The target is the Amphi-Trp domain-containing protein from [Candida] subhashii.

Target sequence: MSQKESFELTIKADSSMGDVKELMENVLDLGGTIIEQTPEHNSLEIRLPRGKINDLDVSHVEHLQYVDDSKGETTTW

Starting antibody Fv, with VH and VL each numbered sequentially: VH: EVKLEESGGGLVQPGGSMKLSCVASGFIFSIYRMNWVRQSPEKGLDWVAEIRLGKKSPVTHYAESVKGRFTISRDDSKNSVYLQMNNLRPEDTGIYYCTPSESHFDYWGQGTLVTVSA VL: DVVMTQTPLSLPVSLGDQASISCRSSQSLLNWFKRNLLHWFLQKPGQSPKLLIYKATELASGVPERFSGSGSGTDFTLKISRVEAEDLGVYFCSQSVEYPYTFGGGTKLEIK

All structures and binding effects here are computed with a model rather than measured.

## Mutant 1: VH Leu53Ile and VL Ser96Thr

VH Leu53 grazes target Asp57 and Ser59, and VL Ser96 grazes target Ser16. Evaluated for binding, this pair of swaps is predicted to be unfavorable. No reliable pose emerges, so contacts cannot explain why. The starting design remains the reference, the best so far.

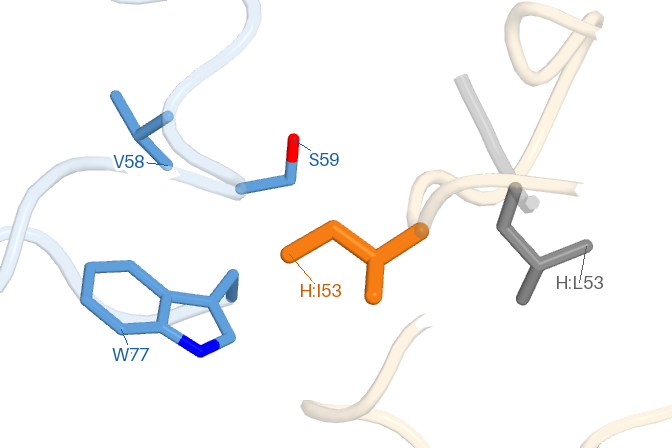
VH Leu53Ile near target Val58, Ser59 and Trp77, with the old side chain gray, the new one orange and the target blue. Here and below, any dashes link polar atoms that lie close in one sampled model; the text follows the consensus of the predictions, so the two can differ.

## Mutant 2: VL Phe33Ile

VL Phe33, in CDR-L1, rests against target Ile11, Ala13, Pro39 and Asn42. With this swap, the binder is expected to bind far more strongly, and it becomes the reference.

Ile33 keeps only the Ala13 and Asn42 contacts, while neighboring VL Trp32 gains target Ser43. VL Lys55 loses its salt bridge to target Asp14. Perhaps the ring is too bulky for the loop to settle well.

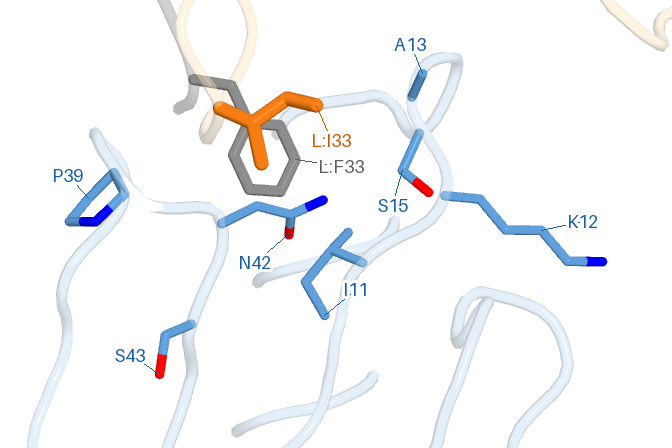
VL Phe33Ile among target Ile11, Ala13, Pro39 and Asn42.

## Mutant 3: VL Ile33Ser and VL Tyr99Trp

VL Ile33 contacts target Ala13 and Asn42, while VL Tyr99, in CDR-L3, hardly reaches target Asp19. Predicted affinity improves over the reference, and both swaps carry forward.

Ser33 keeps Ala13 and hydrogen-bonds to Asn42. The larger Trp99 ring lies against target Gly18 and Glu22, and the VL Lys55 salt bridge returns. Either swap could contribute.

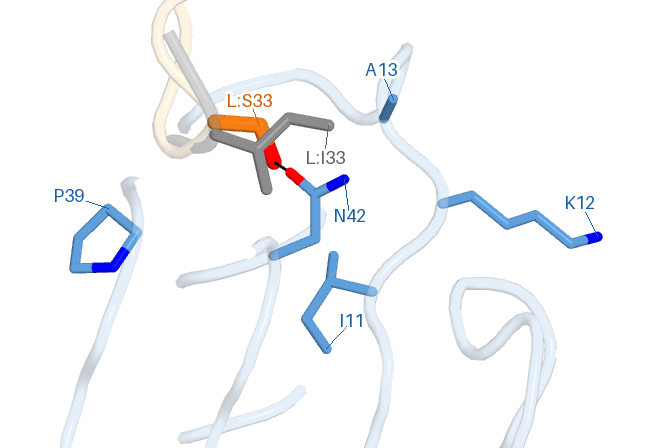
VL Ile33Ser beside target Ala13 and Asn42.

## Mutant 4: VH Gly54Leu and VL Leu30Glu

VH Gly54, in CDR-H2, brushes target Asp57, and VL Leu30 brushes target Met17. The modelled interface after these swaps is plausibly much less stable, so the reference stands.

Leu54 now presses on Asp57, but VH Lys55 loses that contact and VH Arg52 loses its hydrogen bond to target Ser59. Glu30 gains nothing. Loop crowding or added negative charge against an acidic target could be responsible.

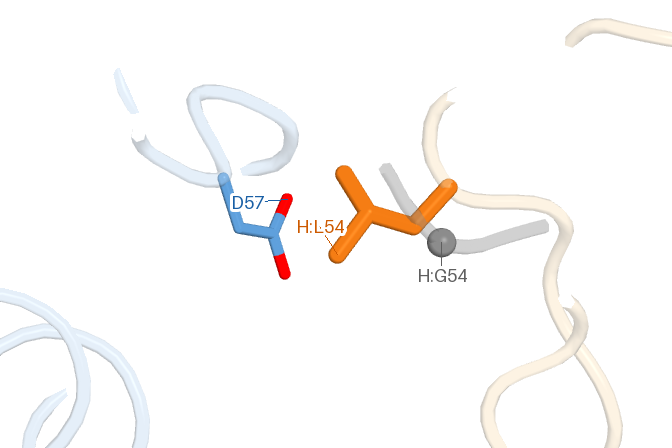
VH Gly54Leu beside target Asp57.

## Mutant 5: VL Leu30Tyr and VL Arg35Ser

VL Leu30 skims target Met17, while VL Arg35 contacts target Ala13 and forms a salt bridge with Asp14. The predicted binding call is a large loss, and neither swap is kept.

Tyr30 adds no contact, Ser35 only grazes Ala13, and VL Ser33 stops packing there. CDR-L1 may lose support, though the two swaps cannot be separated.

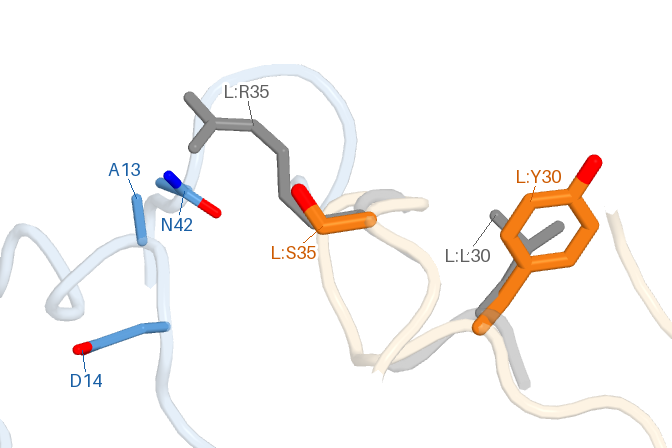
VL Arg35Ser and Leu30Tyr with target Ala13, Asp14 and Asn42.

## Mutant 6: VL Arg35Ile and VL Leu37Phe

VL Arg35 pairs with target Asp14, and VL Leu37 lies against target Asp14 and Ser16. Here the takeaway is that predicted binding improves, and both swaps join the reference.

Ile35 gives up the salt bridge, while Phe37 covers target Ser15 and Ser16. VL Trp32 loses a hydrogen bond to target Gln37, but VH Lys56 gains a salt bridge to target Asp55, and VH Val59 and His61 settle against target Glu22. The broad ring may shift the target toward VH.

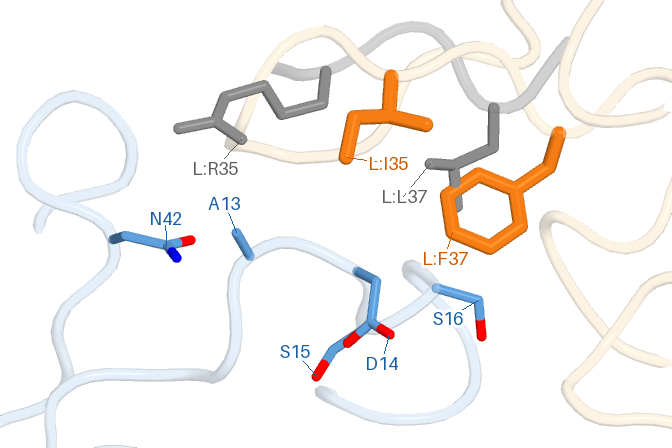
VL Leu37Phe and Arg35Ile along target Ala13 to Ser16.

## Mutant 7: VH Gly54Ala

VH Gly54 sits at the edge of target Asp57. On evaluation, the computed call for this swap is strongly unfavorable, and glycine stays.

Ala54 makes no lasting contact. VH Lys55 comes off Asp57, and VH Lys56 loses its salt bridge. Since one methyl group is enough, the loop probably needs glycine's small size or backbone freedom, which also fits mutant 4.

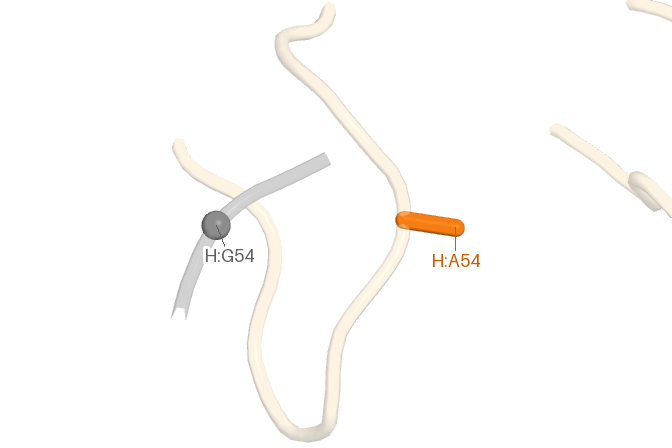
VH Gly54Ala, with the old binder laid onto the new pose and no target residue close enough to draw.

## Mutant 8: VL Phe37Leu

VL Phe37 covers target Ser15 and Ser16. With leucine restored, the binder is predicted to bind less strongly, so phenylalanine stays.

Leu37 holds only Ser16, and the VH contacts gained in mutant 6 disappear. This swap isolates position 37 and suggests that its ring helps seat the target across both chains.

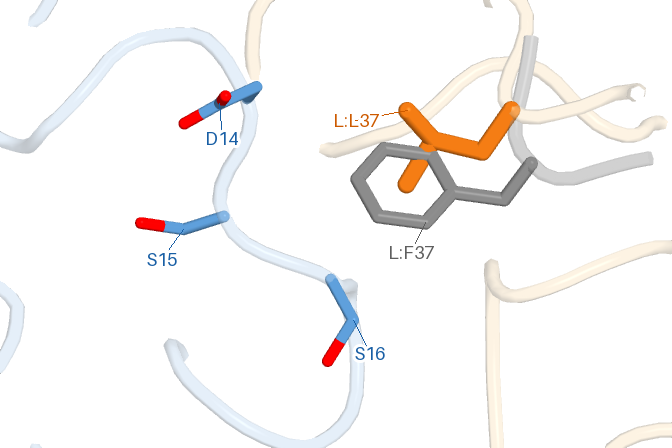
VL Phe37Leu beside target Asp14, Ser15 and Ser16.

## Mutant 9: VH Leu53Gly and VL Phe37Leu

VH Leu53 has no persistent target contact in the reference, whereas VL Phe37 meets target Ser15 and Ser16. Predicted affinity is greatly diminished versus the reference, which stands.

Gly53 grazes target Ser59, and Leu37 contacts target Asp14 and Ser16. VH Arg52 loses its Ser59 hydrogen bond and gains a salt bridge to target Asp19. The drop exceeds that of Phe37Leu alone, suggesting that Leu53 helps shape CDR-H2.

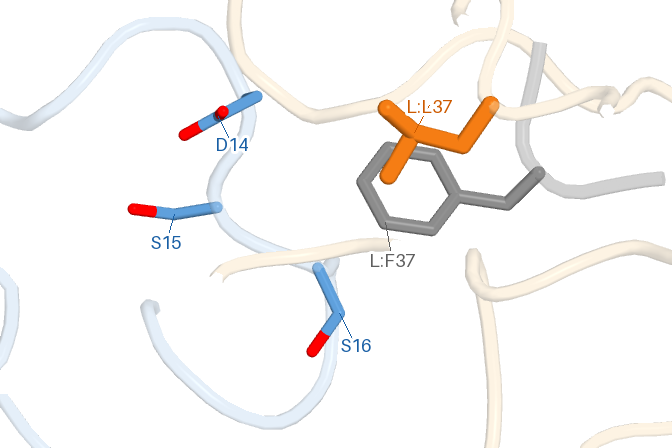
VL Phe37Leu with target Asp14 to Ser16.

## Mutant 10: VL Phe37Leu and VL Trp99Tyr

VL Phe37 rests on target Ser15 and Ser16, and VL Trp99 on target Gly18 and Glu22. After both reversions, the computed interface is plausibly far less stable, and neither is kept.

Leu37 retains only Ser16, and Tyr99 scarcely reaches target Asp19 and Glu22. Comparison with mutant 8 suggests that tryptophan's larger surface makes its own contribution.

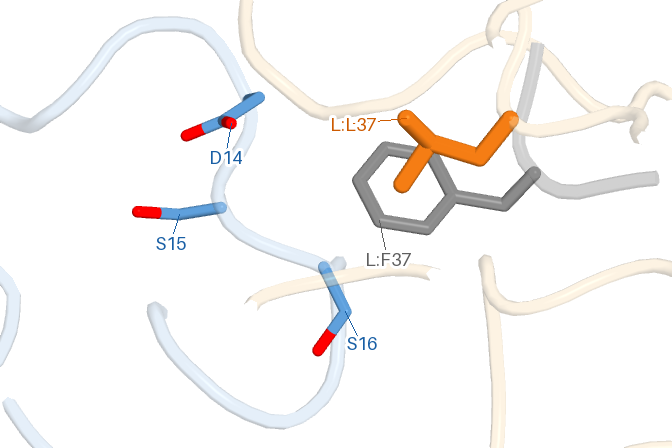
VL Phe37Leu near target Asp14, Ser15 and Ser16.

## Mutant 11: VH Arg52Asn

VH Arg52 forms salt bridges with target Glu22 and Asp57 and hydrogen-bonds to Ser59. The modelled binding call is a large loss, so arginine stays.

Asn52 merely brushes Glu22, and nearby VH contacts fall away. Short and neutral, asparagine presumably cannot link the two acidic side chains.

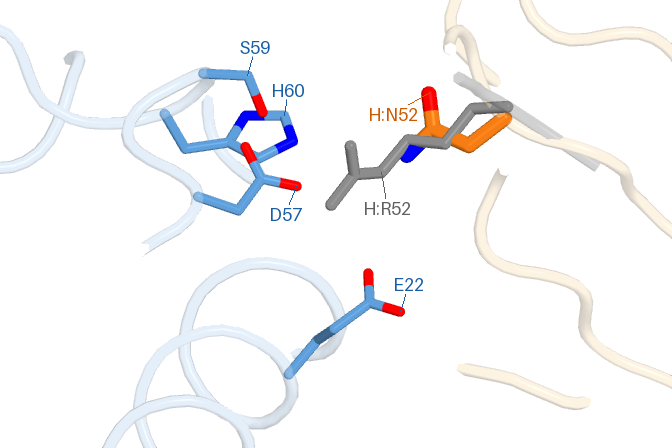
VH Arg52Asn among target Glu22, Asp57, Ser59 and His60.

## Mutant 12: VH Arg33His and VL Ile35Leu

VH Arg33, in CDR-H1, forms a salt bridge with target Asp19, and VL Ile35 skims target Ala13 and Asp14. The takeaway is that predicted binding deteriorates sharply, leaving the reference unchanged.

His33 only grazes target His60, while Leu35 leans on Asp14. VH Arg52 picks up Asp19 and leaves target Asp57 and Ser59. The lost positive charge is a plausible cause, but Leu35 may share the cost.

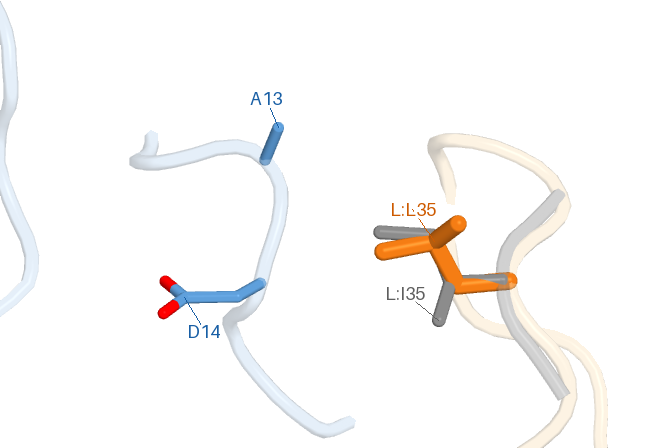
VL Ile35Leu beside target Ala13 and Asp14.

## Mutant 13: VH Gly54Leu and VL Trp32Met

VH Gly54 brushes target Asp57, while VL Trp32 nestles among target Ile11, Met17, Val20, Gln37, Pro39, Asn42 and Leu44. Evaluated together, the swaps are predicted to be highly unfavorable and are dropped.

The pose is too uncertain to read contacts from. Methionine may underfill this largely hydrophobic pocket, but replacing Gly54 could be enough to explain the result.

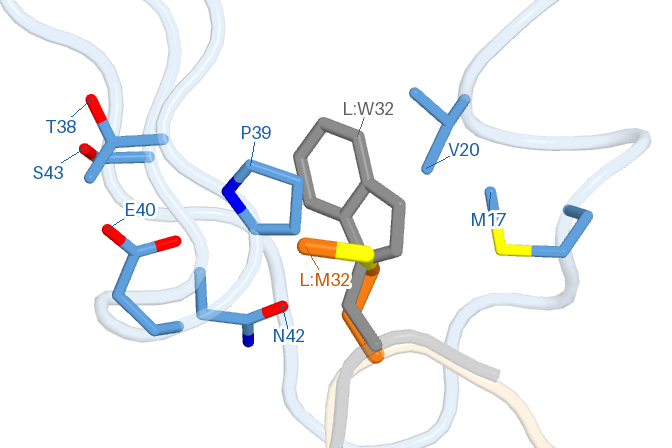
VL Trp32Met, laid onto the earlier design's pose, near target Met17, Val20, Pro39 and Asn42.

## Mutant 14: VH Lys56Trp and VL Leu30Asp

VH Lys56 pairs with target Asp55, and VL Leu30 lightly touches target Met17. Edited this way, the binder is expected to bind far less strongly, so the reference holds.

Trp56 finds no steady partner, Asp30 adds nothing, and VH Arg52 loses target Asp57 and Ser59. Both swaps make the binder's net charge more negative, which probably suits this acidic surface poorly.

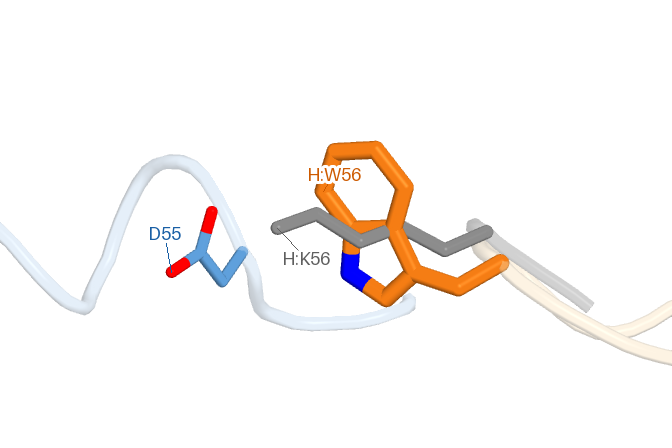
VH Lys56Trp beside target Asp55.

## Mutant 15: VL Leu30Phe and VL Ile35Leu

VL Leu30 grazes target Met17, and VL Ile35 grazes target Ala13 and Asp14. Computed affinity falls far below the reference, and neither swap is kept.

Phe30 has no stable target contact, Leu35 rests on Asp14, and VH His61 stops packing against target Glu22. These modest changes do not explain so large a drop.

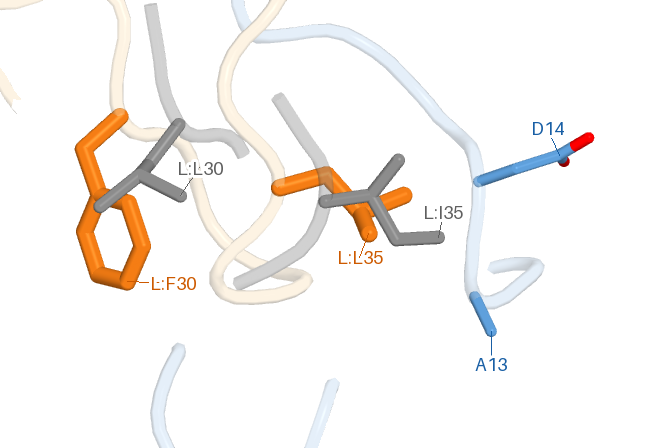
VL Ile35Leu and Leu30Phe with target Ala13 and Asp14.

## What the predictions favor

Mutant 6 is the overall best, with a confidently modelled interface and far better predicted binding than the start. It carries VL Phe33Ser, Arg35Ile, Leu37Phe and Tyr99Trp.

Final sequence: VH: EVKLEESGGGLVQPGGSMKLSCVASGFIFSIYRMNWVRQSPEKGLDWVAEIRLGKKSPVTHYAESVKGRFTISRDDSKNSVYLQMNNLRPEDTGIYYCTPSESHFDYWGQGTLVTVSA VL: DVVMTQTPLSLPVSLGDQASISCRSSQSLLNWSKINFLHWFLQKPGQSPKLLIYKATELASGVPERFSGSGSGTDFTLKISRVEAEDLGVYFCSQSVEWPYTFGGGTKLEIK

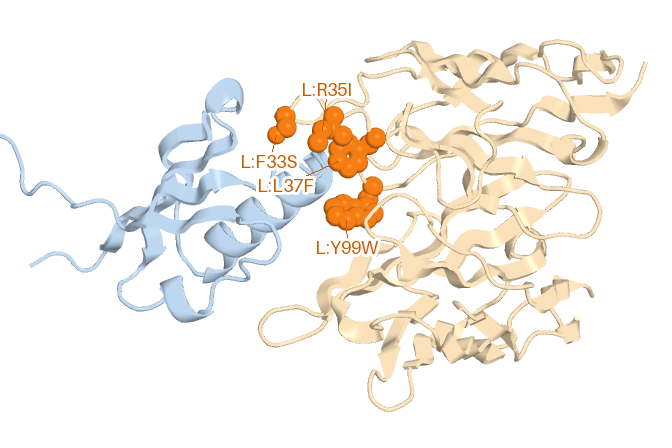
The final complex, with the target pale blue, the binder pale orange and side chains that differ from the start as orange spheres.

On VH, the predictions favor long, positive side chains facing the target's acids: Arg33 at Asp19, Arg52 between Glu22 and Asp57, and Lys56 at Asp55. Of these, only Arg52 is tested alone. Glycine at VH 54, and probably leucine at VH 53, appear to keep CDR-H2 in position.

On VL, they favor large aromatic rings: Trp32 in the target's hydrophobic pocket, Phe37 over target Ser15 and Ser16, and Trp99 against target Gly18 and Glu22. The case for Trp32 rests mainly on its contacts. VL 33 fares better with something smaller than phenylalanine, such as a serine that hydrogen-bonds to target Asn42. VL Asn31 and Val97, never varied, hydrogen-bond to the target backbone.

The predictions argue against removing VH's positive charges at the interface, adding a side chain at VH 54, or shrinking the rings at VL 37 and 99. Replacing VL Leu30 or putting leucine at VL 35 also accompanies large predicted losses, though always alongside another swap. A residue that hardly touches the target is not necessarily free to change.